Replacements in a nanobody modelled against barrier-to-autointegration factor

Target, barrier-to-autointegration factor from Bdelloidea: MSSTTSQKFRDFTSEPLKDKQLNEVPGLGPKLASNLEQSGITKAYELLGIYLTLLKNKEYFELWIRDNAGANRHQAKQCADSIDAFCSQFL

Starting nanobody, numbered sequentially along the chain: QVQLQESGGGLEQAGDSLRLSCAASGLTSSNYHSGWFRQAPGKEREFVAYIAKYSGSTYYTNSVKGRFTISRDNAKNTVYLQMNSLKPEDTAVYYCARAPIVMPDLREEEYDYWGQGTQVTVSS

Structures and binding changes alike were predicted computationally, and none was confirmed by measurement.

Step 1. Swapping K53A+Y54G into CDR2 of the starting design gave a much weaker predicted binder. K53 had hydrogen-bonded to target S39, while Y54 had hydrogen-bonded to target N35 and lain against N35 and D67 through G70. The variant could not be placed reliably, probably because alanine and glycine supplied neither the polar groups nor the broad ring. The starting design remained the current lead.

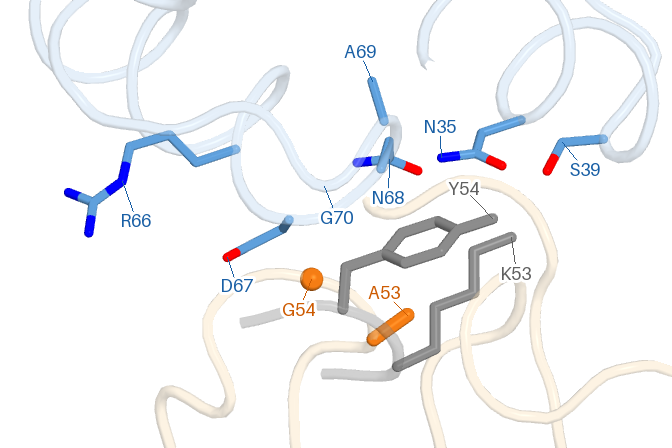
K53A+Y54G near target N35, S39 and R66 to G70, with old side chains in gray, new ones in orange and target residues in blue. Only one of the repeated predictions is pictured each time, with dashes for its possible hydrogen bonds; only those that persist from model to model count as bonds in the text.

Step 2. The binder bearing A52E+S55D was predicted to engage the target less tightly than the current lead. Both CDR2 positions had faced target D67, with A52 resting against it and S55 hydrogen-bonding to it. No dependable pose emerged, but two new carboxylates beside an aspartate would be expected to repel it. Both replacements were dropped.

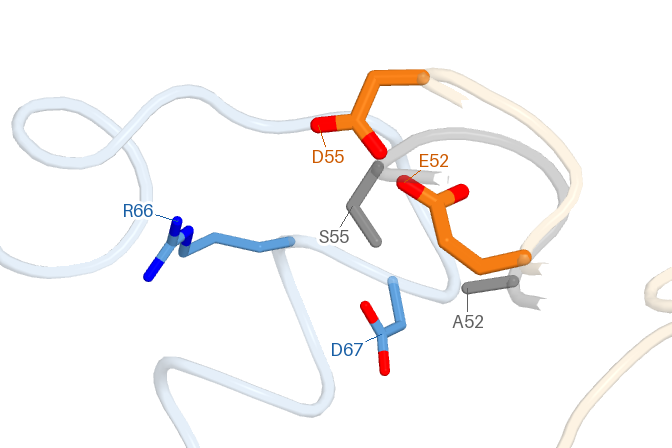
A52E+S55D beside target R66 and D67.

Step 3. For Y50S+Y54R in CDR2, the predicted outcome was a large loss of affinity. Y50 had only grazed target D67, whereas Y54 had covered a patch running from target N35 to G70. The variant's placement was uncertain. Arginine can donate hydrogen bonds but may have been a poor substitute for the ring, although Y50S could also have contributed. Neither was kept.

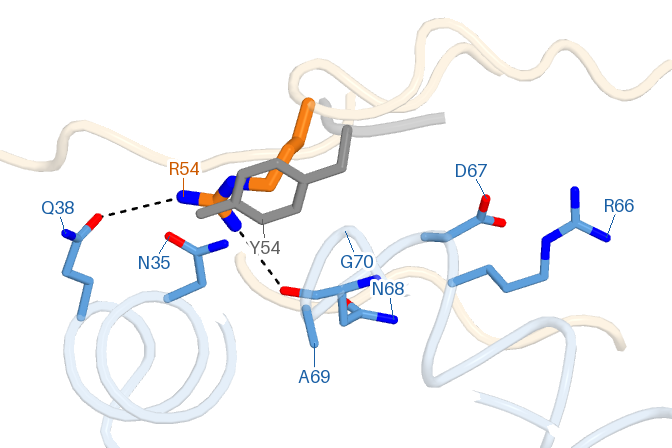
Y54R with target N35, Q38 and R66 to G70.

Step 4. The Y50W+Y59D variant, modelled with the target, was seemingly a weaker binder, and was set aside. In CDR2, a bulkier ring replaced Y50 at the edge of target D67, and an acid replaced Y59, which had hydrogen-bonded to that aspartate. Charge repulsion or crowding was plausible, but the complex was too uncertain to distinguish them.

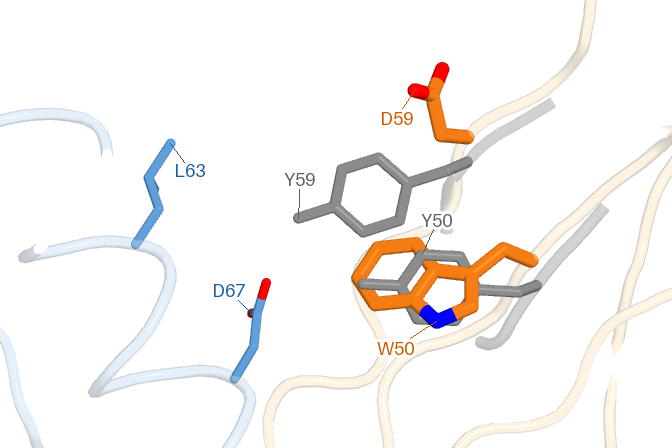
Y50W+Y59D near target L63 and D67.

Step 5. The A52F+Y54W+Y59Q variant was predicted to be a far worse binder than the current lead, which stood. These CDR2 replacements enlarged A52 against target D67, removed the Y54 hydroxyl near target N35, and shortened the D67 hydrogen-bond partner at position 59. No convincing complex resulted. The two larger rings may have been difficult to accommodate, suggesting that aromatic character alone was insufficient.

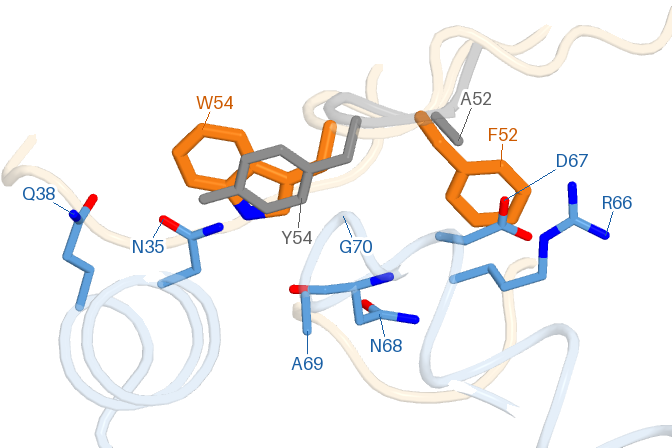
A52F+Y54W with target N35, Q38 and R66 to G70.

Step 6. With K53G+S55G+I101D swapped in, the binder ended up much weaker in the prediction and had no trustworthy pose. The CDR2 glycines removed side chains that had hydrogen-bonded to target S39 and D67. In CDR3, I101 had nestled against target S39, I41 and W64, a largely nonpolar site where burying aspartate would probably be costly. All three were discarded.

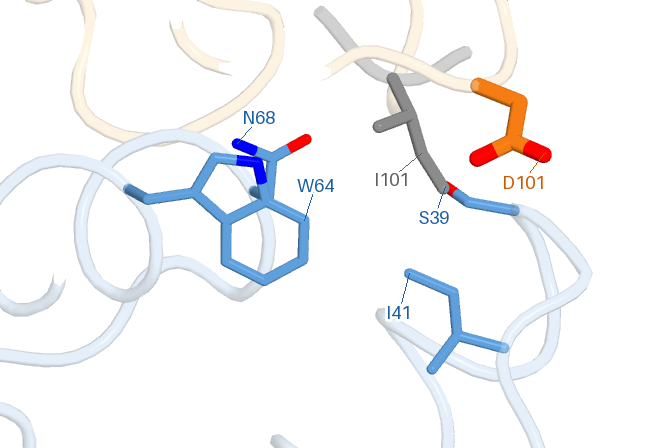
I101D with target S39, I41, W64 and N68.

Step 7. The binder bearing Y54V+Y59M was expected to engage the target far less tightly than the current lead, and was not retained. The two CDR2 tyrosines had hydrogen-bonded to target N35 and D67, respectively. The new contacts could not be established, but neither nonpolar side chain could readily supply those bonds, and valine offered much less packing surface.

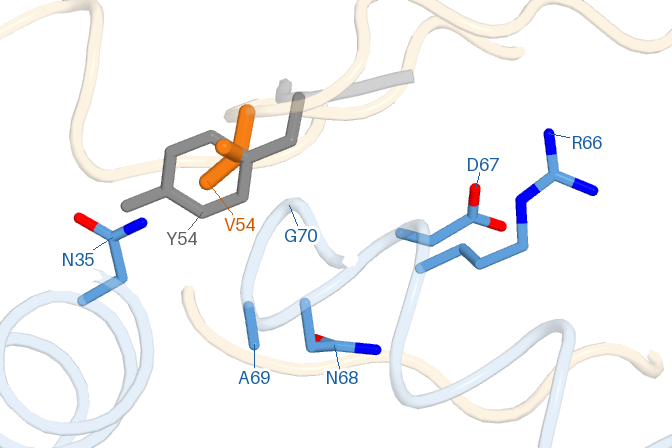
Y54V with target N35 and R66 to G70.

Step 8. For V102I+E110D in CDR3, the predicted outcome was essentially unchanged affinity. I102 kept the hydrogen bonds that V102 had made to target W64 and N68, presumably because they came from the binder's backbone. Position 110 made no persistent target contact with either acid. The current lead was unchanged.

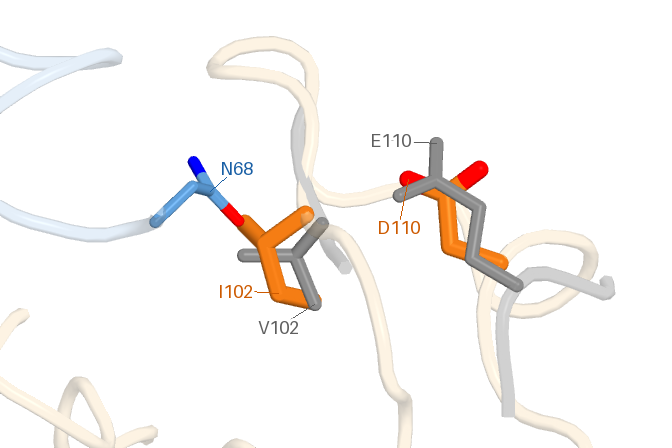
V102I+E110D with target N68.

Step 9. The N31R+P100L+I101L variant, modelled in complex, appeared to be a stronger binder. In CDR1, N31 had only brushed target Q38, whereas the longer R31 hydrogen-bonded to its backbone. In CDR3, L100 gave up the backbone hydrogen bond and packing of P100 with target S39, making only light contact with S39 and N68. L101 kept target S39 and I41 but exchanged W64 for N68, and binder Y59 gained packing on target L63. The arginine's reach may have helped, although no replacement was tested alone. This variant became the current lead.

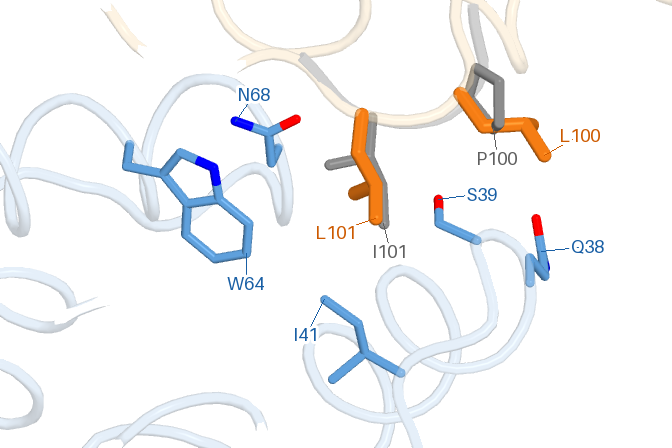
P100L+I101L with target Q38, S39, I41, W64 and N68.

Step 10. In the prediction, L101I+M103G+Y111F made a far worse binder than the current lead, with no reliable placement. Of these CDR3 changes, L101I restored the starting residue beside target S39 and I41, and Y111F altered a position without lasting target contact. M103G removed a side chain that had packed against helical target residues I50, T53 and L54. Uncovering that largely hydrophobic patch was the likeliest cause. None was carried forward.

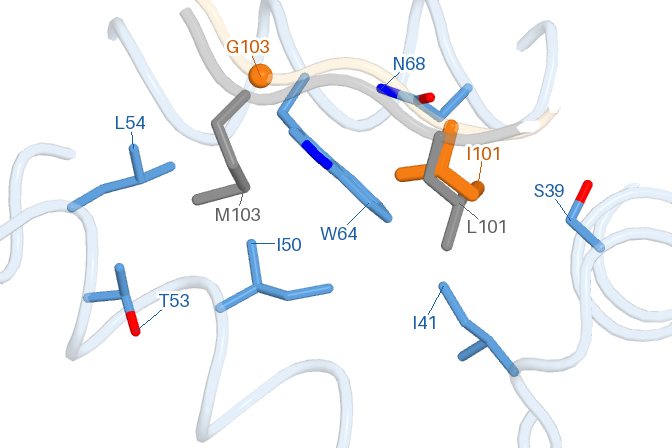
L101I+M103G with target S39, I41, I50, T53, L54, W64 and N68.

Step 11. Swapping in H33N+Y59R yielded a stronger predicted binder. In CDR1, N33 preserved the hydrogen bond of H33 to target N68 while shedding its packing on D67 and N68. In CDR2, Y59 had packed on target L63 and D67 and hydrogen-bonded to D67, and R59 instead formed a salt bridge with that aspartate. Binder L101 also gained contact with target W64. Charge complementarity was a reasonable explanation, though not separable from H33N. Both replacements entered the current lead.

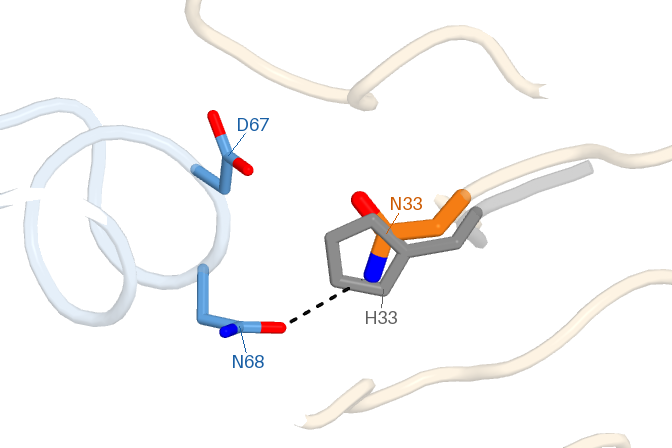
H33N beside target D67 and N68.

Step 12. The binder bearing N33H+Y54T was computed to engage the target much less tightly than the current lead. H33 kept the bond to target N68 and packed on D67 again. T54 touched target N35 and bonded to the G70 backbone, but lacked the tyrosine's N35 hydrogen bond and its packing on N68, A69 and G70. Binder A52 and S55 lost target D67, and L101 lost W64. New contacts from binder R31, Y50 and L100 apparently did not compensate, and the pair was rejected.

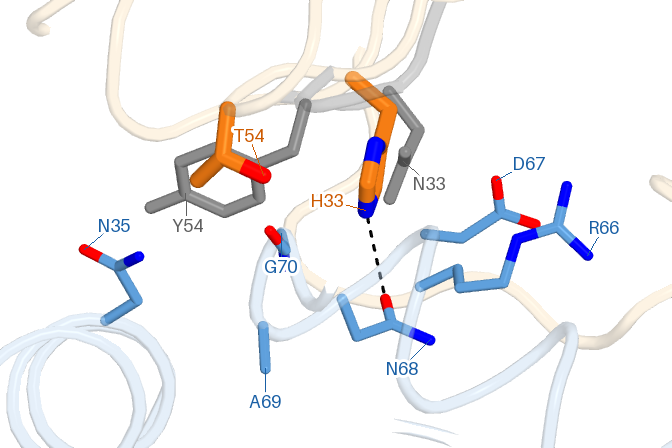
N33H+Y54T with target N35 and R66 to G70.

Step 13. For L100F+P104I in CDR3, the prediction was a large loss of affinity. F100 packed on target S39, which leucine had only skimmed, and binder Y54 gained packing and a backbone hydrogen bond with target D67. However, P104 had contacted both target L54 and Y60, and I104 reached only Y60. Proline's compact ring may have fitted this site and steadied the loop. The current lead stayed in place.

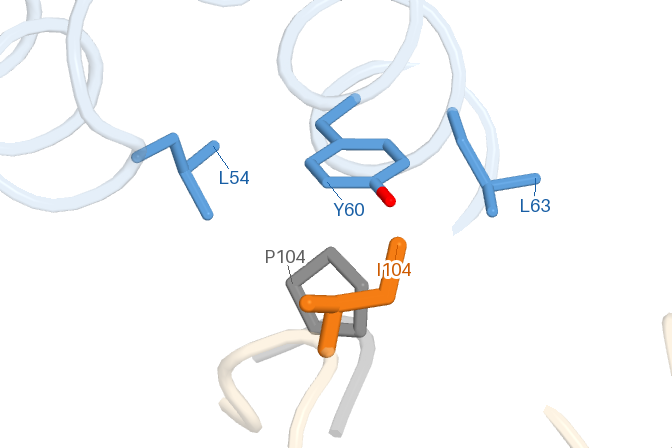
P104I with target L54, Y60 and L63.

Step 14. The L106Y+Y111F variant, modelled with the target, was seemingly a stronger binder and became the current lead. Neither CDR3 position had held a steady target contact. Afterwards Y106 just reached target L63, and F111 still made none. Binder R31 regained its bond to the target Q38 backbone, but the Y50 hydrogen bond and R59 salt bridge to target D67 disappeared, as did the V102 backbone bond to W64. The contacts did not explain the improvement.

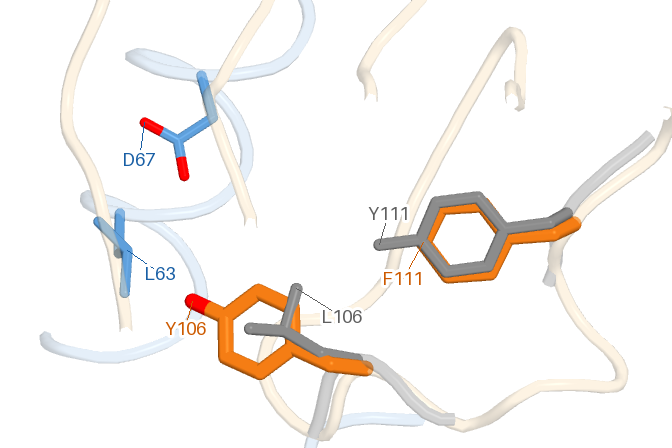
L106Y+Y111F near target L63 and D67.

Step 15. The R59D+M103I variant was predicted to be a far worse binder than the current lead, and was abandoned. In CDR2, R59 had been resting on target L63, whereas D59 made no stable contact and brought negative charge near D67. In CDR3, I103 retained target L54 but lost I50 and T53, suggesting that a short, branched chain could not match methionine's reach. Binder Y54 gained packing on target D67, but R31, S57 and P104 lost their contacts with Q38, D67 and Y60, respectively.

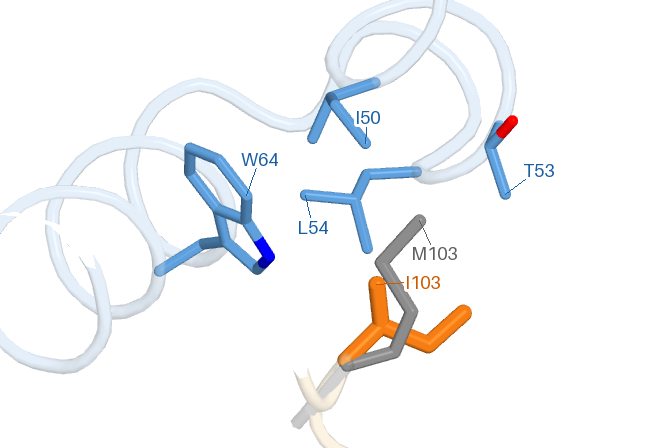
M103I with target I50, T53, L54 and W64.

Step 16. With A52Y+R59L+V102D swapped in, the binder ended up far weaker in the prediction, and the current lead was retained. In CDR2, a large ring replaced the alanine against target D67, and leucine removed the positive charge beside target L63. In CDR3, aspartate replaced a valine whose backbone bonded to target N68. No credible pose was obtained, leaving crowding and unfavorable charge as possible causes.

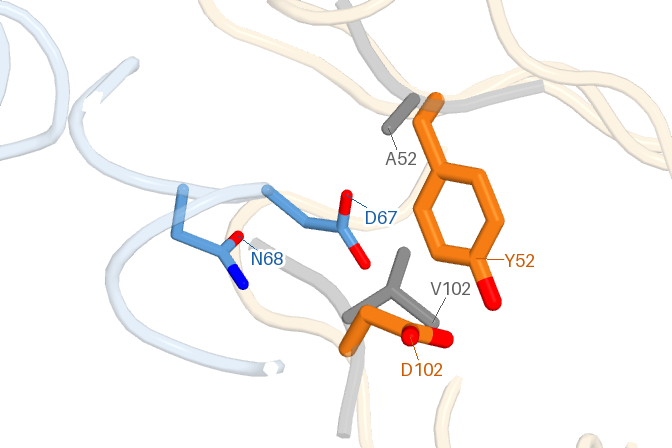
A52Y+V102D beside target D67 and N68.

Step 17. The binder bearing L100V+P104A in CDR3 was predicted to engage the target much less tightly than the current lead. V100 packed on target S39 more fully than leucine had, but A104 lost both of proline's partners, target L54 and Y60. Binder R59 recovered its salt bridge to target D67 and Y54 packed there too, while R31 and S57 lost their bonds to Q38 and D67. As in step 13, losing proline was the likelier cause, although position 100 changed both times. Neither replacement was kept.

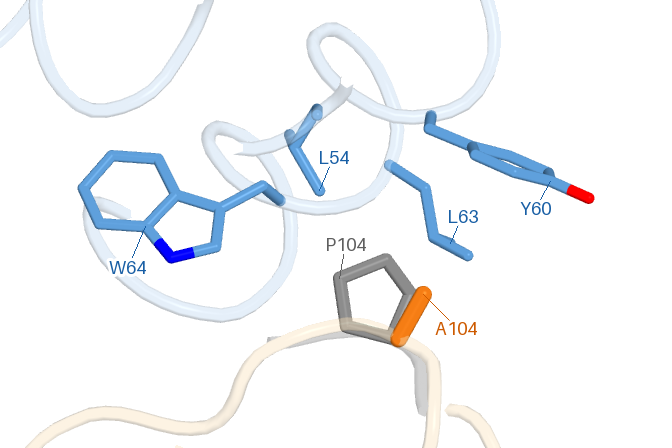
P104A with target L54, Y60, L63 and W64.

Step 18. For Y54V+R59Y in CDR2, the predicted outcome was a loss of affinity. V54 kept target N35 and N68 but no longer covered A69 and G70. Y59 retained the arginine's packing on target L63 and added packing and a hydrogen bond with D67. Binder S55 gained contacts with D67 and V102 with W64, but N33, K53 and L101 all lost N68. Reduced coverage around target N68 to G70 probably outweighed the gains, and the pair was not adopted.

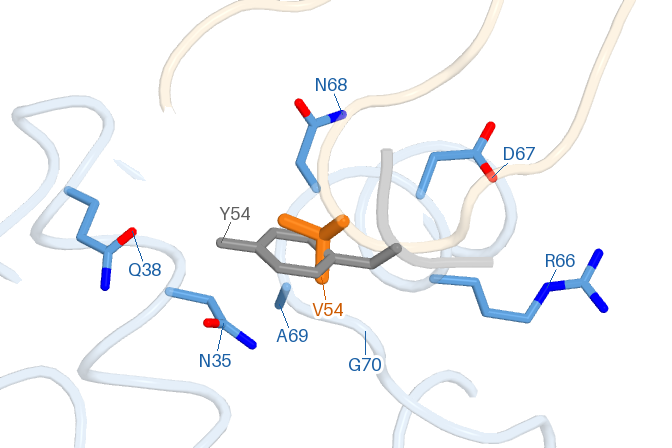
Y54V with target N35, Q38 and R66 to G70.

The best design was that of step 14, carrying N31R+H33N+Y59R+P100L+I101L+L106Y+Y111F. It was predicted to bind far better than the starting nanobody, with moderate confidence in the modelled interface.

Final sequence: QVQLQESGGGLEQAGDSLRLSCAASGLTSSRYNSGWFRQAPGKEREFVAYIAKYSGSTRYTNSVKGRFTISRDNAKNTVYLQMNSLKPEDTAVYYCARALLVMPDYREEEFDYWGQGTQVTVSS

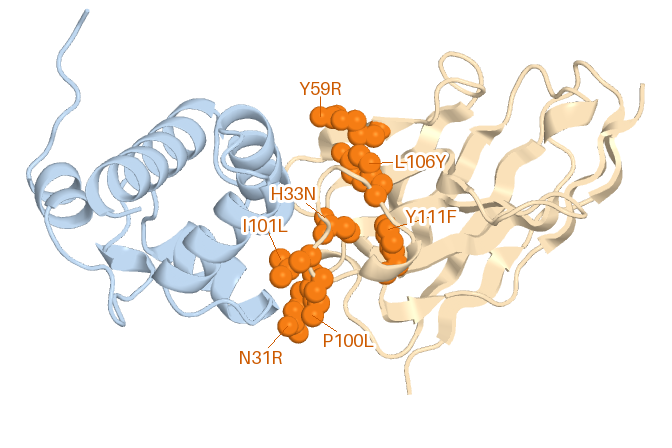
The whole final complex, with the target in pale blue, the binder in pale orange and side chains that differ from the start as orange spheres.

The predictions favored a binder that covered the target's hydrophobic surface with CDR3: leucine at 101 against target I41 and W64, a long, flexible methionine at 103 across I50, T53 and L54, and proline at 104 against L54 and Y60. Position 102 bonded to target N68 through its backbone and tolerated valine or isoleucine. On the polar side, they favored tyrosine at 54 over target N35 and N68 to G70, with hydrogen bonds from binder R31 to the Q38 backbone, N33 to N68, and K53 to S39. Target D67 was best surrounded by a small A52, hydroxyls at 55 and 57, and arginine at 59, although that arginine finally rested on L63 without its salt bridge. Y106 and F111 were favored together for reasons that remained unclear.

Because replacements were always combined, individual preferences remained inferences. The predictions argued against acids near target D67 or its hydrophobic surface, large rings at binder position 52, shortening M103, and replacing Y54 or P104.